# Mutations in a minibinder against a TIGR00725 family protein

The target was a TIGR00725 family protein.

Target sequence: MQVAVVGAGEYEETRCNLAREVGRKIAEHGHVLITGGLGGVMEAASEGAREAGGVTVGILPGEKETANRYVSVSIGTGMGHGRNAVIVRSADAVIALPGLYGTLSEIALALKMDKKVIDLGDWNVDGMLKAESPEEAILLAEGKAEARKE

Starting binder sequence: GRSPPVDPNARRLRVFVLEAGESPDEPMRFEVYYPGDGVSLRRTLRIVRRILSRNFAYVEIEPDPDALDDN

The predicted pose of the binder on its target:
């Protein structure tokens, strides 16, 4: 599968530790990680996936922008905020960690596109699937766990 | 910001895309980077095409001859 991870671009220890574990489990389950390719949650998820030998894709807002060091394949779009739609449309499932307006926009786009959107960020937006752990989030993405809809 | 460091092992592809129904006069240009020592060109092309074909009606990949021949 292609699994997108979305969340805050700013570093914070708790959410980045969570993101790293999510990234690791995506790779362990043989999936491709998609992120925005920048910092914070995006970088931590990419780090975790790389540590597990996974492929990481970064879809960047700038055309010639350099992705974080853990991205295997980077796509410089030059679309600015419009790149969020590319991330979401590319994904088979979206896992949302804590974040701000950029993450909220990705959640909203994903829900509008009828994508599976897993809540690991206490978002509590109607239509998301609540997960209590990184492992449960991946199982929900795969359709292998009972959904707790919000 | 500051320009990030360039990965000396990175290879480059240029990709041109169009939305459905858009004029082909000026396609959007994406720059794709992939590791020279990890993910093969063939695997990179497959991943990039799968991602971009979900988003755009037309995807053309222009290989950089120097990047493709770089050992």
């Amino acid at each position: 599968m292609q699994v997108a991870v979305v969340g805050a671009g700013e570093y914070e220890e708790t959410r980045c530790n969570l993101a790293r574990e999510v990234g690791r489990k995506i790779a362990e389950h043989g999936h491709v990680l998609i992120t925005g390719g920048l910092g914070g949650v995006m970088e931590a998820a990419s780090e975790g996936a790389r540590e597990a030998g996974g492929v990481t894709v970064g879809i960047l807002p700038g055309e010639k922008e350099t992705a974080n060091r853990y991205v295997s394949v980077s796509i410089g779009t030059g679309m600015g905020h419009g790149r969020n739609a590319v991330i979401v449309r590319s994904a088979d499932a979206v896992i949302a960690l804590p974040g701000l307006y950029g993450t909220l926009s990705e959640i909203a786009l994903a829900l509008k596109m009828d994508k599976k959107v897993i809540d690991l960020g206490d978002w509590n937006v109607d239509g998301m699937l609540k997960a209590e752990s990184p492992e449960e989030a991946i199982l929900l993405a795969e359709g292998k766990a009972e959904a707790r809809k919000e | 910001g500051r320009s990030p460091p360039v990965d000396p092992n990175a290879r480059r592809l240029r990709v041109f895309v169009l939305e459905a129904g858009e004029s082909p006069d000026e396609p959007m240009r994406f720059e794709v980077y992939y590791p020279g020592d990890g993910v093969s060109l063939r695997r990179t092309l497959r991943i990039v095409r799968r991602i971009l074909s979900r988003n755009f009606a037309y995807v053309e990949i222009e290989p950089d001859p120097d990047a493709l021949d770089d050992n």

All structures and outcomes described here were predicted by a structural model and, although plausible, have not been verified by measurement.

## Arg29 to Pro, Phe30 to Leu and Arg50 to Ala

In the binder's second strand, Arg29 formed a salt bridge with target Glu63, and Phe30 rested on target Ile75, Thr77 and Met79. Binder Arg50, in the first helix, contacted target Gln2 and paired with target Asp92. With Pro, Leu and Ala in their places, the variant was expected to be a weaker binder, so the starting design remained the baseline.

Pro29 made no lasting contact, while Leu30 and Ala50 only grazed the target. Lost salt bridges, reduced packing and a proline within a strand could each have contributed.

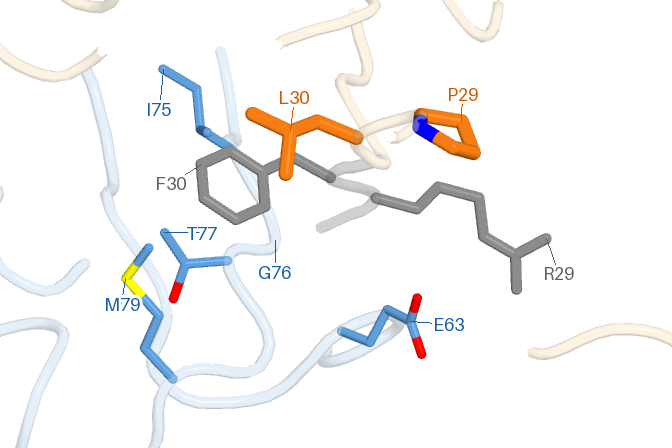
Binder Phe30 to Leu and Arg29 to Pro, with old side chains in gray, new ones in orange, and target Glu63, Ile75, Gly76, Thr77 and Met79 in blue. These views use one predicted model apiece and draw its polar contacts as dashes; the discussion ignores those that don't recur across predictions.

## Pro5 to Ala

Binder Pro5, a loop residue that brushed target Thr66, was changed to Ala. Predicted binding was about the same, and the mutation was not kept. Alanine touched Thr66 just as lightly, suggesting that the proline ring added little here.

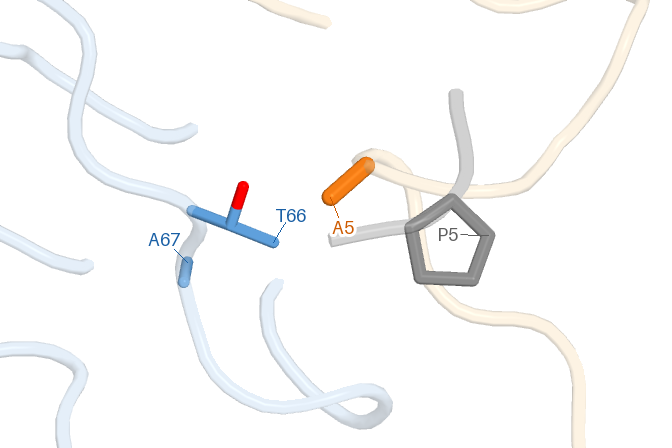
Binder Pro5 to Ala near target Thr66 and Ala67, with the old binder laid onto the new pose.

## Glu19 to Arg

Arginine replaced binder Glu19, which lay in a loop without any persistent target contact. This variant was expected to be a stronger binder and became the baseline. Arg19 reached target Met79 only marginally, too little to explain the gain. The charge reversal may have acted through longer-range electrostatics or on the binder itself.

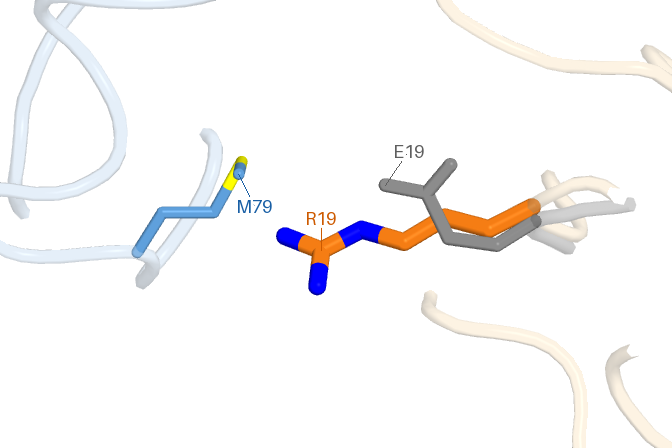
Binder Glu19 to Arg near target Met79.

## Glu31 to Phe, Pro35 to Tyr and Ile51 to Arg

In the binder's strand, Glu31 shared a backbone hydrogen bond with target Gly76, and Pro35 lay against target Ser72. From the helix, Ile51 nestled among target Ile34, Val57, Ile75 and Ser90. Mutating them to Phe, Tyr and Arg was expected to give a far weaker binder, and the baseline was retained.

The variant could not be placed reliably on the target. Forcing a charged arginine into a largely hydrophobic site was a plausible cause, although the strand mutations may have shared the blame.

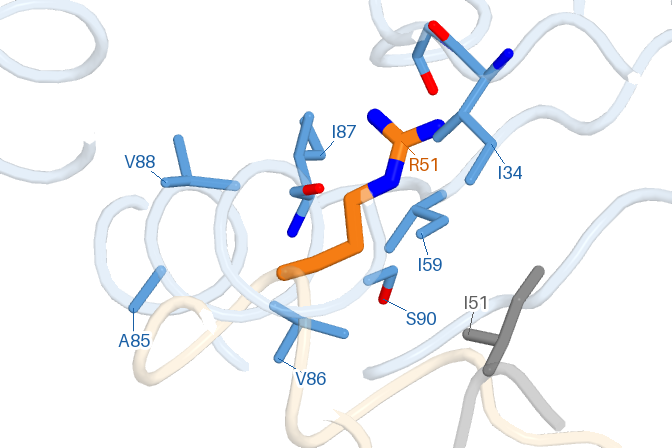
Binder Ile51 to Arg among target residues including Ile34, Val86 and Ser90, with the variant laid onto the earlier pose.

## Thr44 to Trp

Thr44, in the binder's first helix, sat against target Val73 and was mutated to Trp. A much weaker binder was expected, and the variant was set aside.

Trp44 still contacted Val73, but the binder shifted. The backbone hydrogen bond from binder Glu31 to target Gly76 disappeared, as did the packing of binder Phe30 against target Met79. The bulky indole probably could not fit without disturbing the strand pairing.

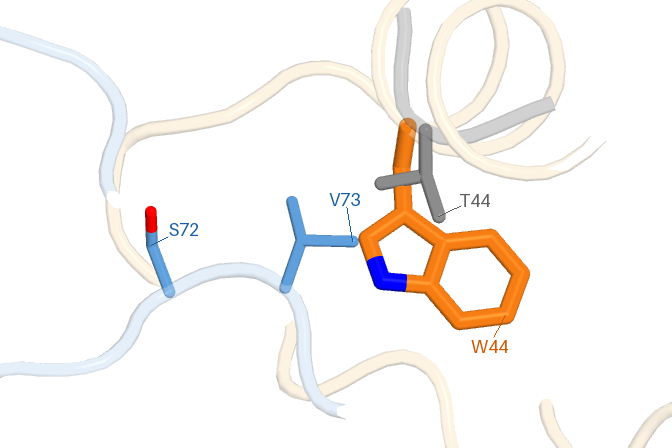
Binder Thr44 to Trp beside target Ser72 and Val73.

## Arg29 to Lys

In the current baseline, binder Arg29 only skimmed target Glu63, Gly76 and Thr77. With Lys in its place, the variant was expected to bind about equally well, and Arg29 stayed. Lysine made the same faint contacts, consistent with one long, positive side chain standing in for another.

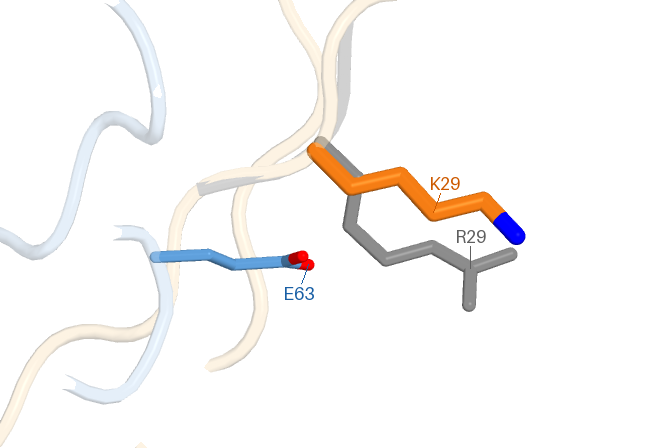
Binder Arg29 to Lys near target Glu63.

## Phe30 to Tyr, Arg50 to Lys and Phe56 to Tyr

Binder Phe30 covered target Ile75, Thr77 and Met79, while Phe56, in a binder loop, lightly touched target Met79 and Val86. Both became Tyr, and binder Arg50, the salt-bridge partner of target Asp92, became Lys. The combination was expected to be a far weaker binder and was discarded.

No dependable bound arrangement emerged. The added hydroxyls may have been costly beside nonpolar side chains, or lysine may have lacked arginine's reach, but these effects could not be separated.

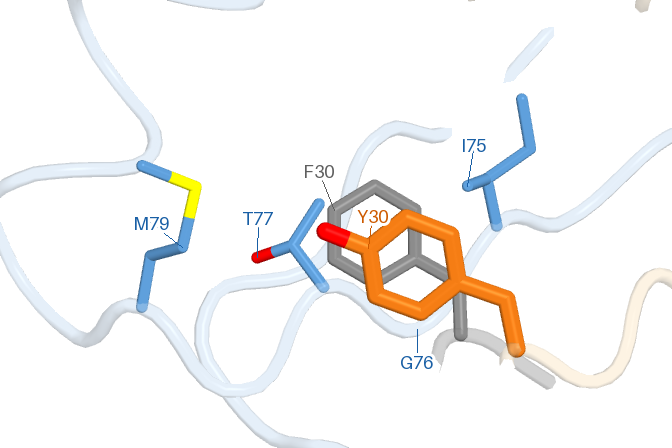
Binder Phe30 to Tyr beside target Ile75, Gly76, Thr77 and Met79.

## Tyr34 to Ile, Arg54 to Leu and Asn55 to Asp

Binder Tyr34 grazed target Ser72 and Val73. In the binder's helix, Arg54 hydrogen-bonded to the backbone of target Ser90 and formed a salt bridge with target Asp92. Its neighbour Asn55 contacted target Val86 and Arg89 and also hydrogen-bonded to Ser90. The variant carrying Ile, Leu and Asp at these positions was expected to bind much more weakly and was not adopted.

Its position on the target was uncertain. Leucine cannot reproduce arginine's polar interactions, and aspartate lacks asparagine's side-chain hydrogen-bond donor, so the network around Ser90 probably suffered.

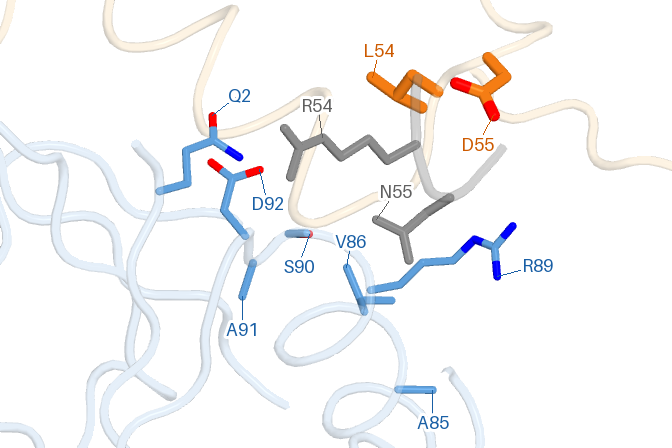
Binder Arg54 to Leu and Asn55 to Asp near target Val86, Arg89, Ser90 and Asp92, with the variant laid onto the earlier pose.

## Ile47 to Tyr

Tyrosine was substituted for Ile47, a binder helix residue in loose contact with target Gln2, Val55 and Val57. The result was expected to be a far weaker binder, leaving the baseline unchanged.

Tyr47 actually packed against target Val32 and Val55, so the contacts alone did not explain the loss. A large, rigid ring with a polar tip may have fitted poorly against this valine-rich surface.

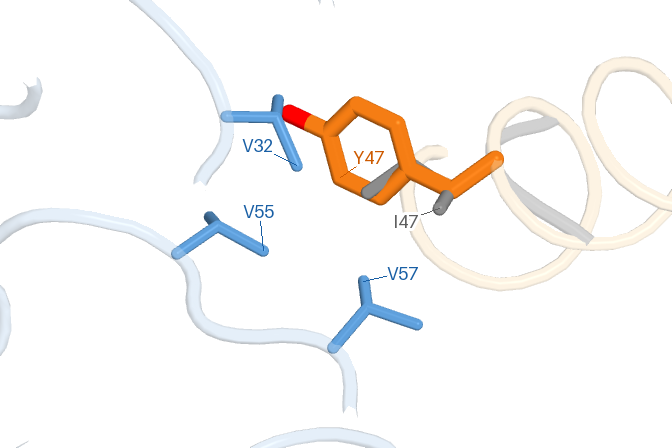
Binder Ile47 to Tyr beside target Val32, Val55 and Val57.

## Gly38 to His

Gly38, in a binder loop, had no regular partner on the target and was changed to His. A stronger binder was expected, and the mutation joined Arg19 in the baseline.

His38 hydrogen-bonded to target Arg50 and Ser72 and leaned against that arginine, while binder Val39 gained packing with target Val55. The imidazole probably helped by reaching polar groups that glycine, lacking a side chain, had left unused.

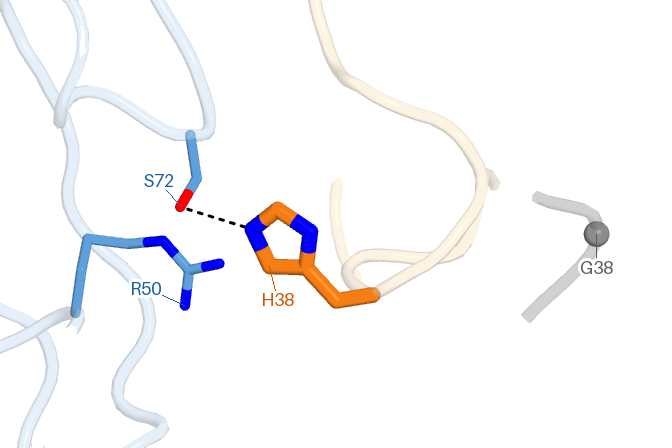
Binder Gly38 to His near target Arg50 and Ser72, with the old binder laid onto the new pose.

## Phe56 to Leu

Binder Phe56, which made only glancing contact with target Met79 and Val86, was mutated to Leu. This single change was expected to make a much weaker binder and was dropped.

No convincing complex was obtained, a larger effect than such light contacts could account for. The phenyl ring may have supported the binder's own structure near the end of the helix.

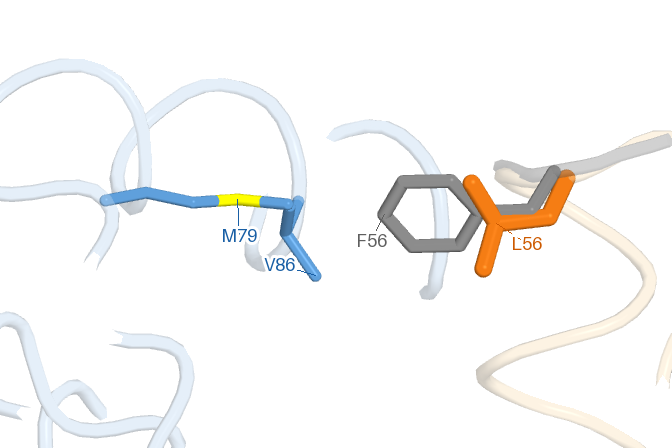
Binder Phe56 to Leu near target Met79 and Val86.

## Val32 to Ser, Arg54 to Asp and Asn55 to Pro

Binder Val32 rested on target Ile75, while binder Arg54 and Asn55 supplied the polar contacts around target Ser90 and Asp92. After mutation to Ser, Asp and Pro, the design was expected to be a far weaker binder, and the baseline stood.

The variant had no well-defined binding mode. Each mutation was a plausible liability: serine removed hydrophobic surface, aspartate brought negative charge toward Asp92, and proline could distort the helix.

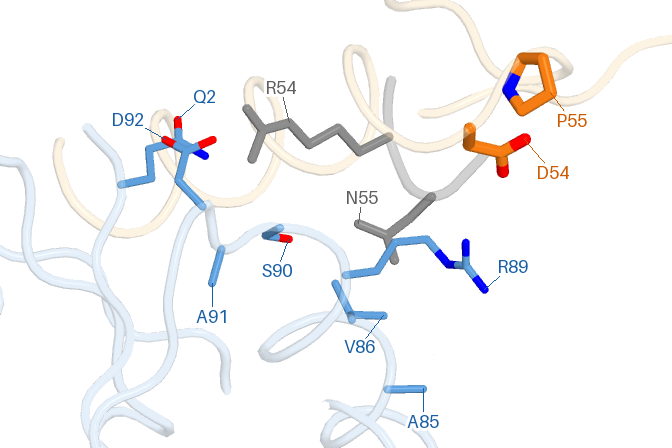
Binder Arg54 to Asp and Asn55 to Pro near target Val86, Arg89, Ser90 and Asp92, with the variant laid onto the earlier pose.

## Ile47 to Phe, Arg54 to Tyr and Phe56 to Leu

Binder Ile47 lay loosely by target Val55 and Val57, Arg54 engaged target Ser90 and Asp92, and Phe56 brushed target Met79 and Val86. Replacing them with Phe, Tyr and Leu was expected to weaken binding greatly, and none was carried forward.

The bound structure could not be predicted with confidence. Since Phe56 to Leu had been very damaging alone, this variant revealed little about the other two mutations.

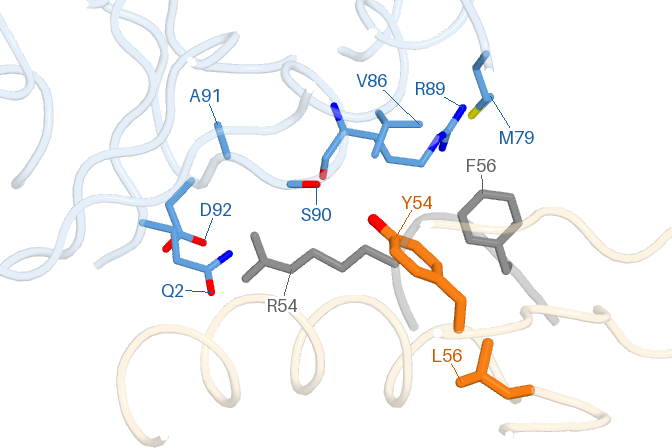
Binder Arg54 to Tyr and Phe56 to Leu near target Met79, Val86, Ser90 and Asp92, with the variant laid onto the earlier pose.

## Pro35 to Ala, Val39 to Ile and Ile47 to Leu

Binder Pro35 contacted target Ser72, Val39 contacted target Val55, and Ile47 just reached target Gln2, Val55 and Val57. With Ala, Ile and Leu at these sites, the variant was expected to be a stronger binder, and all three mutations entered the baseline.

Ala35 formed a backbone hydrogen bond with target Ser72, Ile39 spanned target Val55 and Val73, and Leu47 settled onto target Val32 and Val57. Binder Arg50 also gained a hydrogen bond to target Gln2, although binder Arg43 lost its packing with Val55. Alanine has the backbone NH that proline lacks, which probably extended the strand pairing, while the aliphatic changes may have improved the hydrophobic fit. No mutation could be credited individually.

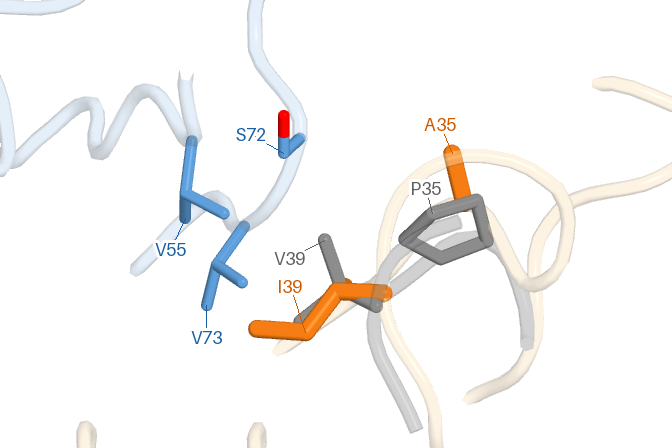
Binder Val39 to Ile and Pro35 to Ala beside target Val55, Ser72 and Val73.

## Pro4 to Leu, Pro5 to Ala and Gly36 to Arg

The binder loop residues Pro4, Pro5 and Gly36, none of which consistently touched the target in this baseline, became Leu, Ala and Arg. The variant was expected to bind more strongly and was adopted as the baseline.

Leu4 and Ala5 both packed against target Glu65 and hydrogen-bonded to it through their backbones, and Leu4 also met target Val71. Arg36 found no stable partner. Removing the prolines probably freed backbone NH groups for bonding. Because Pro5 to Ala alone had been neutral in the starting design, any benefit from it seemed to depend on other changes.

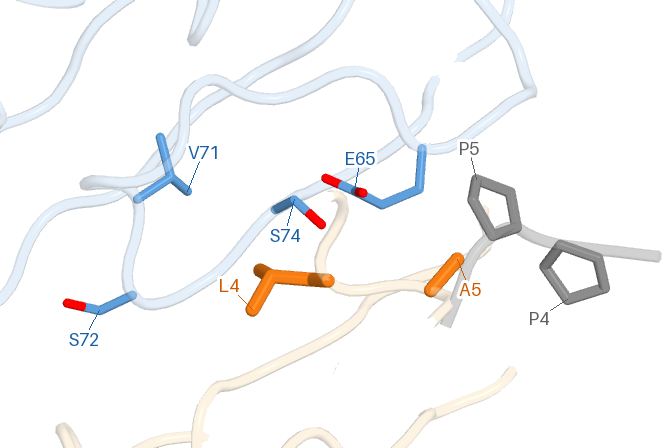
Binder Pro4 to Leu and Pro5 to Ala near target Glu65, Val71, Ser72 and Ser74, with the old binder laid onto the new pose.

## Asp66 to Ala

Asp66, in the binder's second helix, made no sustained target contact and was mutated to Ala. Neither a stronger nor a weaker binder was expected, and Asp66 was retained. Binder Tyr34 lost its packing with target Val73, but Ala66 itself stayed clear of the interface, which probably explained the neutral result.

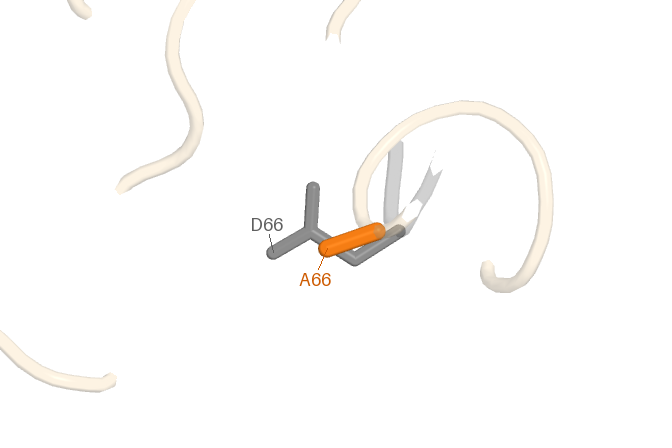
Binder Asp66 to Ala, with no target residue close enough to be drawn.

## The resulting design

The best design combined Pro4 to Leu, Pro5 to Ala, Glu19 to Arg, Pro35 to Ala, Gly36 to Arg, Gly38 to His, Val39 to Ile and Ile47 to Leu. It was expected to be a far stronger binder than the starting design, and its interface was predicted with confidence.

Final binder sequence: GRSLAVDPNARRLRVFVLRAGESPDEPMRFEVYYARDHISLRRTLRLVRRILSRNFAYVEIEPDPDALDDN

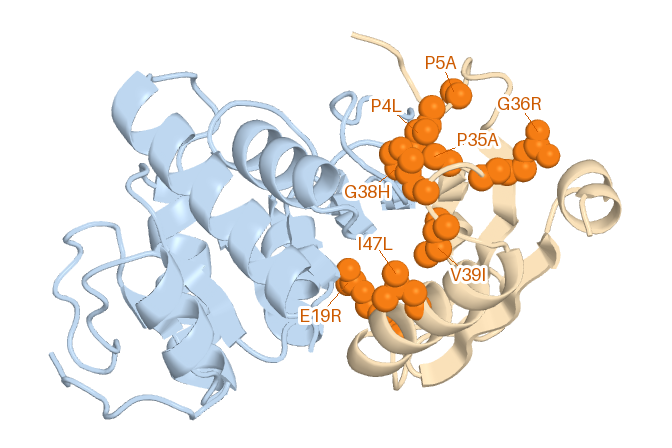
The whole final complex, with the target in pale blue, the binder in pale orange and side chains that differ from the start as orange spheres.

## What the target wanted from a binder

The predictions favored a binder strand paired with the target, with backbone hydrogen bonds from binder positions 31, 33 and 35 to target Gly76, Ser74 and Ser72. Beside it lay a hydrophobic layer. Binder Phe30 and Val32 covered target Ile75, while the aliphatic Ile39, Leu47 and Ile51 together met target Val32, Ile34, Val55, Val57 and Val73. Compact threonine suited binder position 44.

Polar contacts bordered this core. The favored design kept binder Arg54 and Asn55 at target Ser90, with Arg54 also pairing with target Asp92. It placed His38 against target Arg50 and Ser72, and offered a proline-free backbone at positions 4 and 5 to target Glu65. Binder Arg19 and Phe56 were also preferred, for reasons their contacts left unclear.

The predictions argued most directly against Trp at binder position 44, Tyr at 47 and Leu at 56. Less directly, because the evidence came from combined mutations, they discouraged a charge at position 51, proline within the pairing strand or the helix, and replacement of binder Phe30, Arg50, Arg54 or Asn55. Overall, they favored modest adjustments in the core and new hydrogen bonds at its edges.